# A nanobody against an IPExxxVDY family protein

The starting design is a 112-residue nanobody that meets its target, an IPExxxVDY family protein from Bacteroidota, with all three CDR loops and part of its framework. Every structure and effect described here is computed, and none has been confirmed by experiment.

Target: MKLKIDNELLAEEFFEDTLLLGIMASLESHQFVWQVNQSLRFDFRINNEIEIQLTKKNRNYFFSVFEFQEPHKALCYYLYKNQYDGEYLLPEFKHLDYLWLIKGDLPSKEDELALINDIRSLPAVQLVIELNNEKIKNKQHLIL

Starting design: EVQLVESGGGLVQAGGSLRLSCVASGITSSPTVQAWYRQPPGNERDWVATIRKGQVFVADSVKGRFTVSRDNAKNTLYLQMNSLEPEDTATYYCWDYWDIIWGQGTLVTVSS

Structure prediction before any mutation:
Amino acid sequence: MKLKIDNELLAEEFFEDTLLLGIMASLESHQFVWQVNQSLRFDFRINNEIEIQLTKKNRNYFFSVFEFQEPHKALCYYLYKNQYDGEYLLPEFKHLDYLWLIKGDLPSKEDELALINDIRSLPAVQLVIELNNEKIKNKQHLIL
Amino acid sequence: EVQLVESGGGLVQAGGSLRLSCVASGITSSPTVQAWYRQPPGNERDWVATIRKGQVFVADSVKGRFTVSRDNAKNTLYLQMNSLEPEDTATYYCWDYWDIIWGQGTLVTVSS
């Protein structure tokens, strides 16, 4: 169907230059983001122009997105909280609290592993894993 | 098509031990990141442990009692459960983060 193909092309285009991490961490989003910024020297800020809305059974669910654009690089980081009020951006991964999307001129494999290890070193973090976004059924929920 | 099949569940007395197995069949696109989850009766699934390239991560509730290992030649993930308690009663599931596949589960019942 034409409409289905167009949606698949939009998702394929968005995820073409991305890397997705899942994070298990027992901190509120602002506390987690503060630790990431302070300890790992990022500058994630909430982007008031971006809010993901999901609608289920006449109720709206709103997911804020934190954003950090690398200075002088074509590389952006997005941090999503996977849950809002009992609903999930990626229901496949209910036990992952945060999703970290890297988009643009992706890091080398060495730099990616260093980032994963740095995130794992944060005291609130129990698990960091790379996700296969090509197999995620609900990945359209992450498109910005 | 990847399938995960758990086995080794059963009835065990508190303080006992049990070893669960999860056999993967089919060709996995990434053999290195697998996990155990459990679902107590009437509750949601809880994370138990994850193994990635020989590194093991374990939930605080089972730390020191459960351990995970993998036999790559047999495509088998193991969960060794020691010092079992009644609250460990659950259906235990094998999970693959990369291929996004659950097993069918194996029931563990711990009696006092």
């Amino acid at each position: 169907m034409k409409l289905k193909i167009d949606n698949e092309l939009l998702a394929e285009e968005f995820f073409e230059d991305t890397l997705l991490l899942g994070i298990m961490a027992s901190l509120e989003s602002h506390q987690f983001v503060w630790q990431v910024n302070q300890s790992l020297r990022f500058d994630f800020r909430i982007n008031n122009e971006i809010e993901i809305q999901l609608t289920k059974k006449n109720r709206n669910y709103f997911f804020s997105v934190f954003e950090f654009q690398e200075p002088h690089k074509a590389l952006c980081y997005y941090l999503y909280k996977n849950q809002y009020d009992g609903e999930y951006l990626l229901p496949e991964f209910k036990h992952l609290d945060y999703l970290w999307l890297i988009k643009g001129d992706l890091p080398s494999k060495e730099d990616e592993l260093a980032l994963i290890n740095d995130i794992r070193s944060l005291p609130a973090v129990q698990l960091v894993i790379e996700l296969n976004n090509e197999k995620i059924k609900n990945k359209q929920h992450l498109i910005l | 098509e990847v399938q995960l099949v758990e086995s080794g569940g059963g009835l065990v007395q508190a303080g006992g031990s049990l070893r669960l197995s999860c056999v993967a069949s089919g060709i996995t696109s990434s053999p290195t990141v697998q996990a155990w989850y459990r679902q107590p009766p009437g509750n949601e699934r809880d994370w138990v442990a994850t193994i990635r390239k020989g590194q093991v991560f374990v939930a605080d509730s089972v730390k020191g009692r459960f351990t995970v290992s993998r036999d790559n030649a047999k495509n088998t993930l193991y969960l060794q459960m020691n010092s079992l308690e009644p609250e460990d009663t659950a259906t235990y599931y094998c999970w693959d983060y990369w291929d996004i596949i659950w097993g069918q589960g194996t029931l563990v019942t711990v009696s006092s």

Numbering is sequential along each chain, without an antibody scheme. The binder's CDR3 lies across the target's Glu92, Phe93 and the stretch from Ile129 to Ile136. CDR1 reaches target Ile129, CDR2 sits by Leu127 and Arg120, and the framework meets Met24 and His95. Each design is compared with the parent, the best design so far, and all mutations are in the binder.

## The middle of CDR3

Tyr97 packs against the target's Phe93 and Ile129. What does Tyr97→Pro do?

Prediction: Affinity decreases sharply, and no reliable pose emerges. Proline removes the aromatic ring and restricts the backbone, either of which could unsettle the loop.

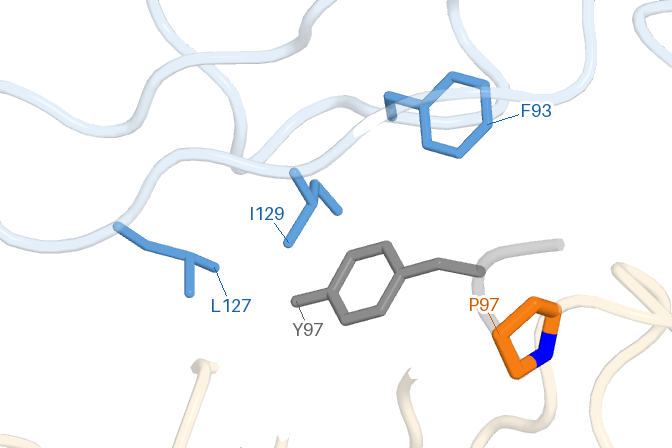
Tyr97→Pro is overlaid on the parent's pose near Phe93, Leu127 and Ile129, with the old side chain gray, the new one orange and target residues blue. Only one of the repeated predictions is pictured each time, with dashes for its possible hydrogen bonds; the text counts only contacts that most of the models share.

Trp98 rests on the target's Glu130, Leu131 and Asn132. How does Trp98→Asp fare?

Prediction: There is a large decrease in affinity, and the binder's placement becomes uncertain. Aspartate probably covers too little of this surface, and it brings a negative charge toward Glu130.

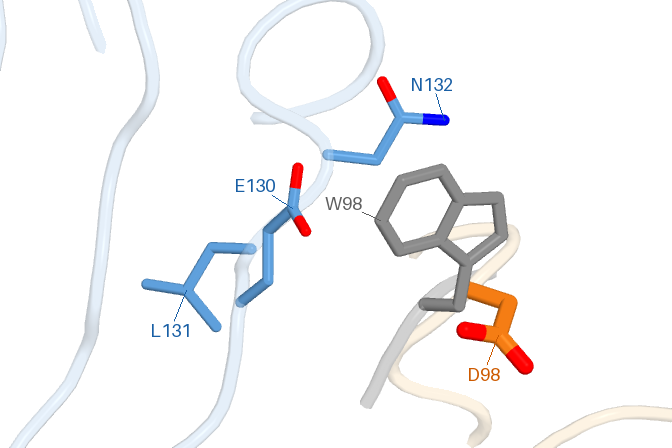
Trp98→Asp is shown with target Glu130, Leu131 and Asn132.

Phe57 in CDR2 contacts target Leu127, while Tyr97 contacts Phe93 and Ile129. What follows from Phe57→Asn/Tyr97→Phe?

Prediction: Affinity falls steeply, with no dependable pose. One site loses a hydrophobic ring and the other a hydroxyl, but this design cannot separate their effects.

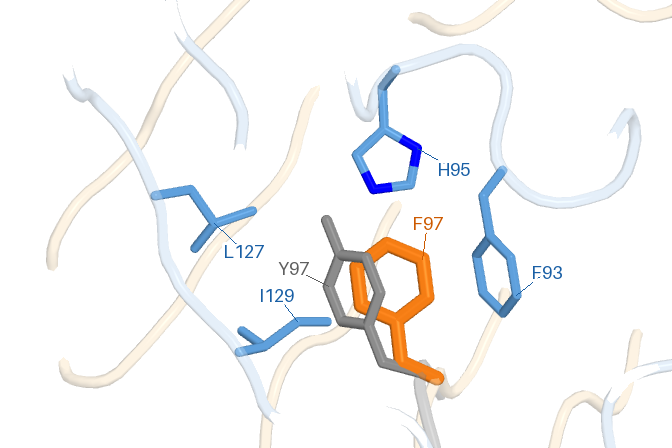
Tyr97→Phe is shown with target Phe93, His95, Leu127 and Ile129.

Trp98 has the target's acidic Glu130 among its contacts. What happens with Trp98→Arg?

Prediction: Affinity again decreases greatly, and the complex has no clear arrangement. Arginine could in principle pair with glutamate, but with both charges faring poorly, the broad indole ring seems to be what matters.

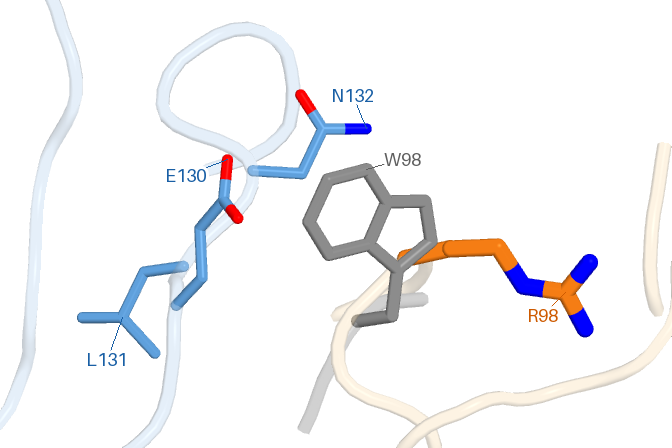
Trp98→Arg is shown with target Glu130, Leu131 and Asn132.

What if Tyr97→Glu replaces the ring that touches target Phe93 and Ile129?

Prediction: The result is a large loss of affinity and an unresolved pose. Burying a carboxylate against two nonpolar side chains is likely to be costly.

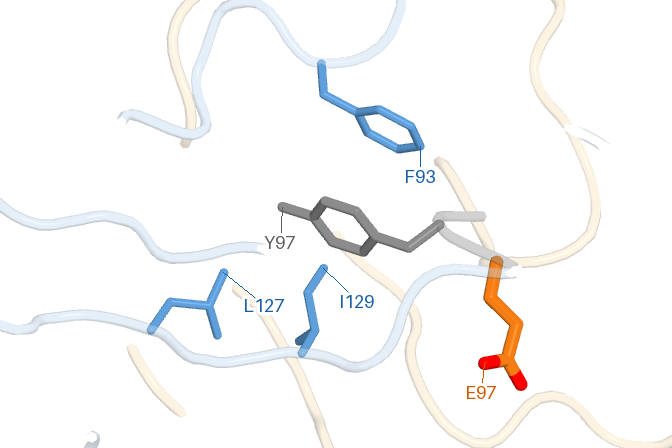
Tyr97→Glu is overlaid on the parent's pose near target Phe93, Leu127 and Ile129.

## CDR1 and the CDR3 contacts

Ser29 in CDR1 makes no consistent contact with the target. What is the effect of Ser29→Ala?

Prediction: Affinity is essentially unchanged. Alanine also stays clear of the target, which probably explains the indifference. The parent keeps serine.

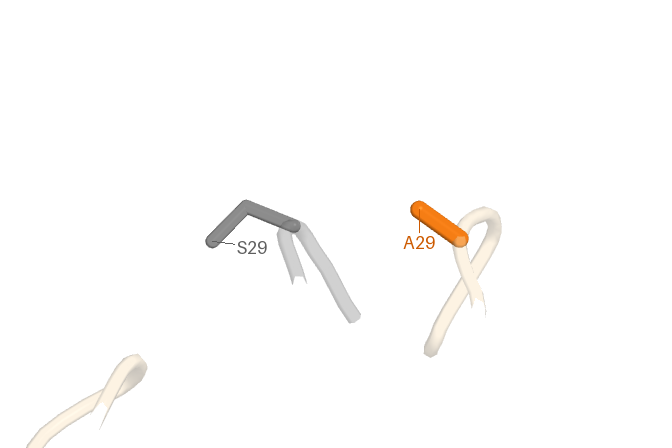
Ser29→Ala is shown with no target residue near enough to draw.

Trp98 covers target residues 130 to 132, and Asp99 forms a salt bridge with target Lys135. How does Trp98→Arg/Asp99→Glu compare?

Prediction: Affinity decreases heavily, and the binder cannot be placed with confidence. Trp98→Arg does this alone, so little is learned about glutamate except that it offers no rescue.

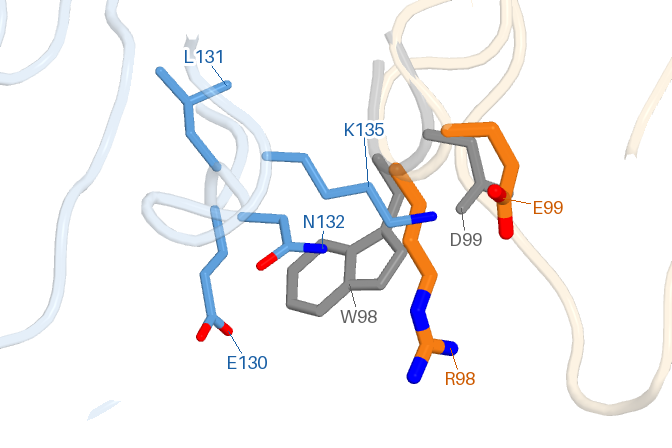
Trp98→Arg/Asp99→Glu is overlaid on the parent's pose near target Glu130, Leu131, Asn132 and Lys135.

Tyr97→Asp puts a short acid in place of the ring against target Phe93 and Ile129. What results?

Prediction: A steep decrease in affinity follows, without a trustworthy pose. Like glutamate, aspartate presumably trades hydrophobic packing for a poorly accommodated charge.

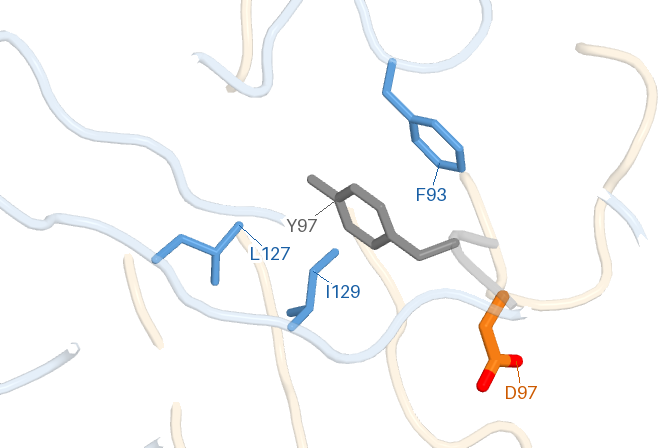
Tyr97→Asp is overlaid on the parent's pose near target Phe93, Leu127 and Ile129.

Tyr97→Phe on its own removes just the hydroxyl from that same ring. How does affinity respond?

Prediction: It decreases sharply, and the pose is again uncertain. This mutation is therefore enough to account for the loss with Phe57→Asn/Tyr97→Phe. The hydroxyl appears to matter, although the parent's contacts with the target do not show why.

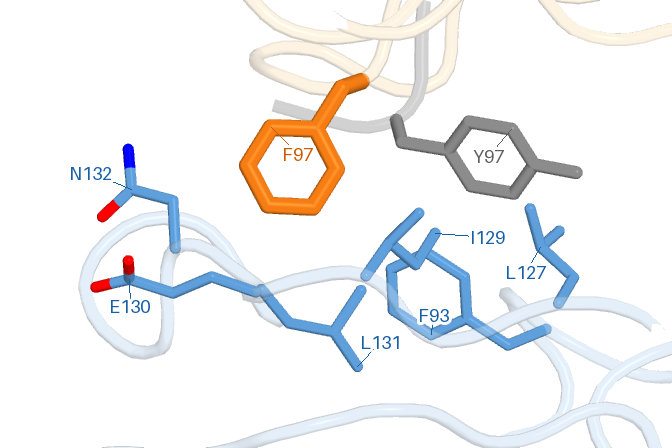
Tyr97→Phe is overlaid on the parent's pose near target Phe93, Leu127 and Ile129 to Asn132.

Asp99 pairs with the target's Lys135. What does Asp99→Ser do?

Prediction: Affinity drops a long way, and no convincing pose remains. Neutral serine cannot form a salt bridge, which suggests that the charge pair helps anchor CDR3.

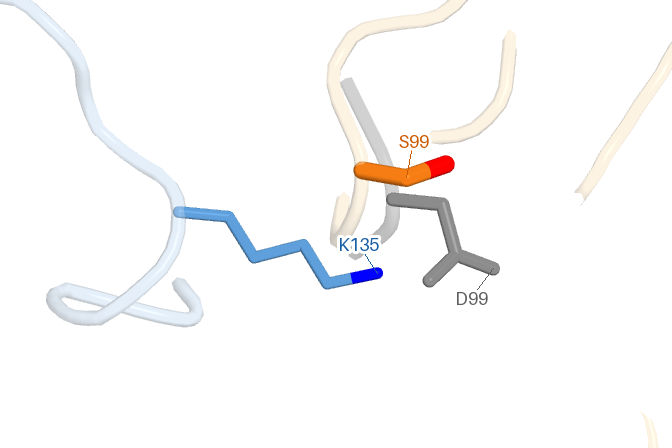
Asp99→Ser is overlaid on the parent's pose near target Lys135.

## Around the target's Arg120 and Ile129

Arg52 in CDR2 lies close to the similarly charged target Arg120, and Ile100 in CDR3 packs against Glu92, Phe93, Lys135 and Ile136. What comes of Arg52→Pro/Ile100→Val?

Prediction: Affinity increases, and this design becomes the parent. Pro52 only grazes Arg120, Val100 keeps all of isoleucine's partners except Ile136, and Tyr97 gains a contact with target Leu127. Relief of charge repulsion is a plausible cause, but neither mutation is tested alone.

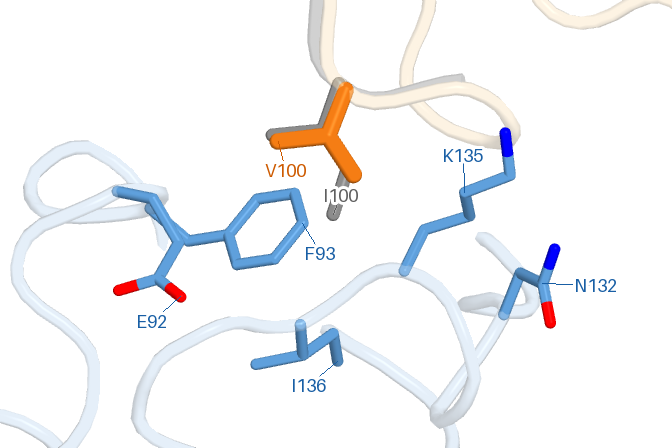
Ile100→Val is shown with target Glu92, Phe93, Asn132, Lys135 and Ile136.

Pro52 makes only marginal contact with target Arg120. What about Pro52→Val?

Prediction: This brings a further increase in affinity, and valine is carried forward. Val52 brushes both Arg120 and Ile129, while Tyr97 gives up a contact with target Leu96. Valine stays uncharged and may suit the backbone better than proline, though such light contacts do not settle the reason.

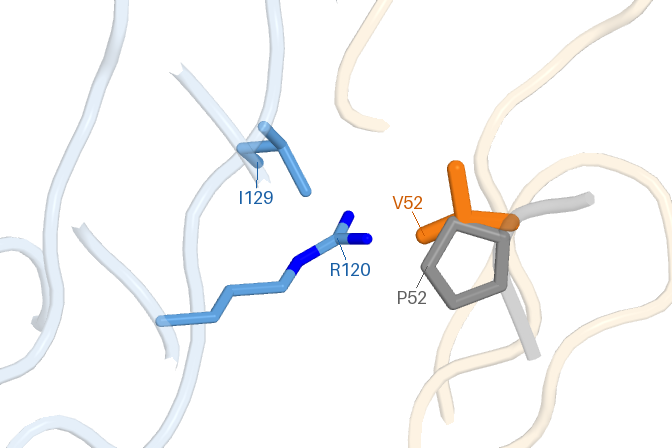
Pro52→Val is shown with target Arg120 and Ile129.

Val33 in CDR1 packs against target Ile129. How does Val33→Ala turn out?

Prediction: Affinity increases, making this the new parent. Ala33 still touches Ile129, so the contacts alone do not explain the gain. A smaller side chain may ease crowding where binder residues 33, 52 and 97 converge.

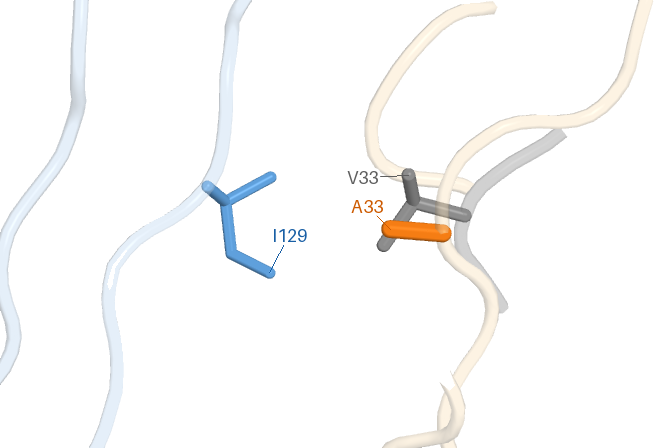
Val33→Ala is shown with target Ile129.

## Side chains of CDR3 and CDR2

In this parent, Trp98 still lies on target Glu130, Leu131 and Asn132, and Asp99 pairs with Lys135. What does Trp98→Glu/Asp99→Glu do?

Prediction: Affinity decreases. Glu99 maintains the salt bridge, but Glu98 only skims Asn132 and Lys135. Lost tryptophan packing is the likelier cause, in line with the other mutations at position 98, though the two changes are not separated here.

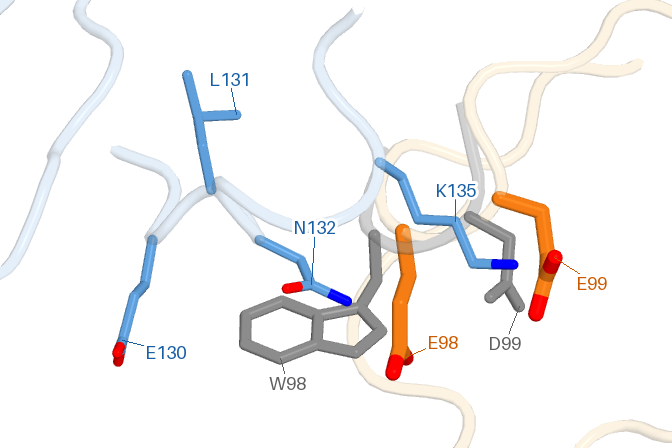
Trp98→Glu/Asp99→Glu is shown with target Glu130, Leu131, Asn132 and Lys135.

Phe57 now contacts target Arg120 as well as Leu127, and Asp99 bridges to Lys135. What is the outcome of Phe57→Val/Asp99→Glu?

Prediction: Affinity stays about level, and the parent is retained. Val57 packs against Gln126 and Leu127, and Glu99 keeps the salt bridge. The binder's Trp47 exchanges target Gln126 for His95, and Tyr97 picks up Leu131. Both mutations preserve the basic chemistry of their sites and seem tolerated, although opposing effects could cancel.

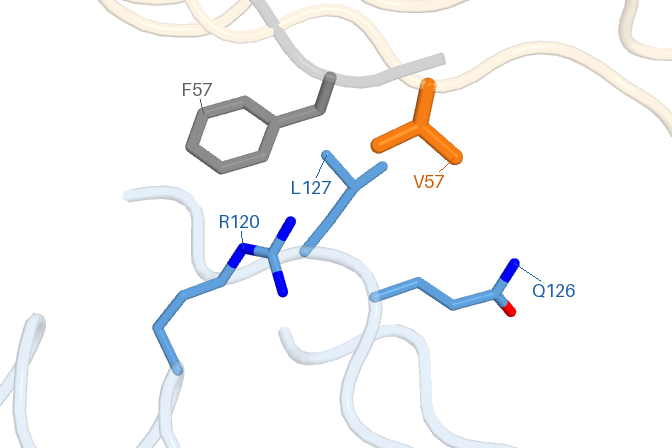
Phe57→Val is shown with target Arg120, Gln126 and Leu127.

Val52 lightly touches target Ile129, and Tyr97 packs against Phe93 and Ile129. How does Val52→Ile/Tyr97→Phe compare?

Prediction: There is a decrease in affinity, so the parent stands. Ile52 packs more fully on Ile129 and Phe97 adds target Leu96 and Leu127, while the binder's Trp47 loses Gln126. The added contacts bring no net benefit. Tyr97→Phe is the main suspect given its earlier effect, but crowding by isoleucine may contribute.

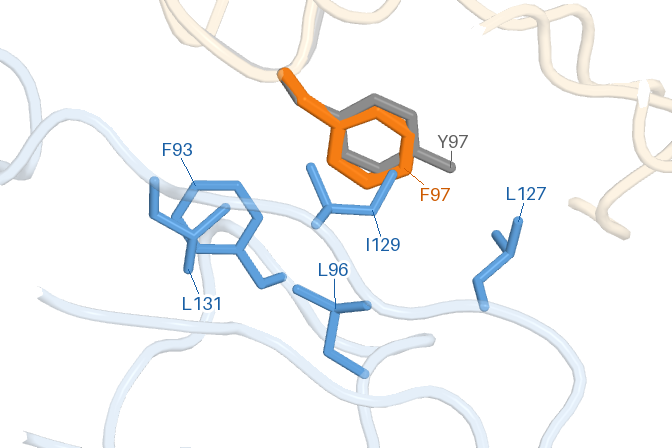
Tyr97→Phe is shown with target Phe93, Leu96, Leu127, Ile129 and Leu131.

## The whole interface

The best design carries Val33→Ala/Arg52→Val/Ile100→Val. Its predicted affinity is far higher than the starting design's, and its interface is modelled with confidence.

Final design: EVQLVESGGGLVQAGGSLRLSCVASGITSSPTAQAWYRQPPGNERDWVATIVKGQVFVADSVKGRFTVSRDNAKNTLYLQMNSLEPEDTATYYCWDYWDVIWGQGTLVTVSS

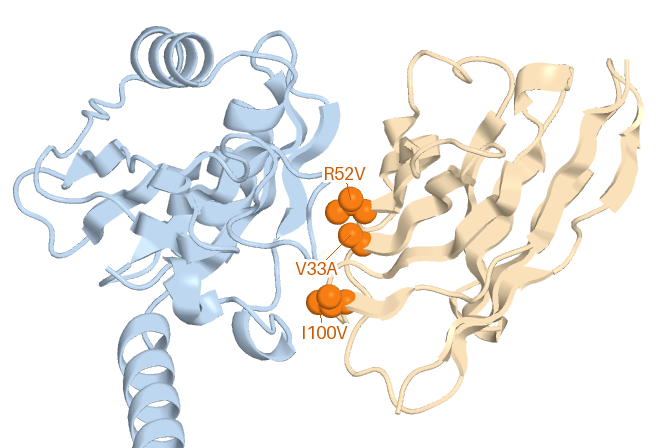
The final complex has the target in pale blue, the binder in pale orange and the side chains that differ from the start as orange spheres.

The predictions favor keeping the core of CDR3: tyrosine at 97 against the target's Phe93 and Ile129, tryptophan at 98 across Glu130 to Asn132, and an acid at 99 for Lys135. Aspartate serves there, and glutamate also forms the bridge. Val100 is compatible with the patch at target Glu92, Phe93 and Lys135.

Around target Ile129 and Arg120, they favor small, uncharged side chains, with alanine at 33 and valine at 52. A hydrophobic residue at 57 appears to suit Leu127. The binder's Trp95 on Phe93, Thr50 on Leu127, Trp47 on Met24 and Gln126, Tyr37 and Arg45 at His95, and Gln55 hydrogen-bonded to Arg120 complete the interface, but are never varied.

The predictions argue against acids, proline or even phenylalanine at 97, a charge at 98, loss of the acid at 99, and probably a positive charge at 52, next to the target's Arg120.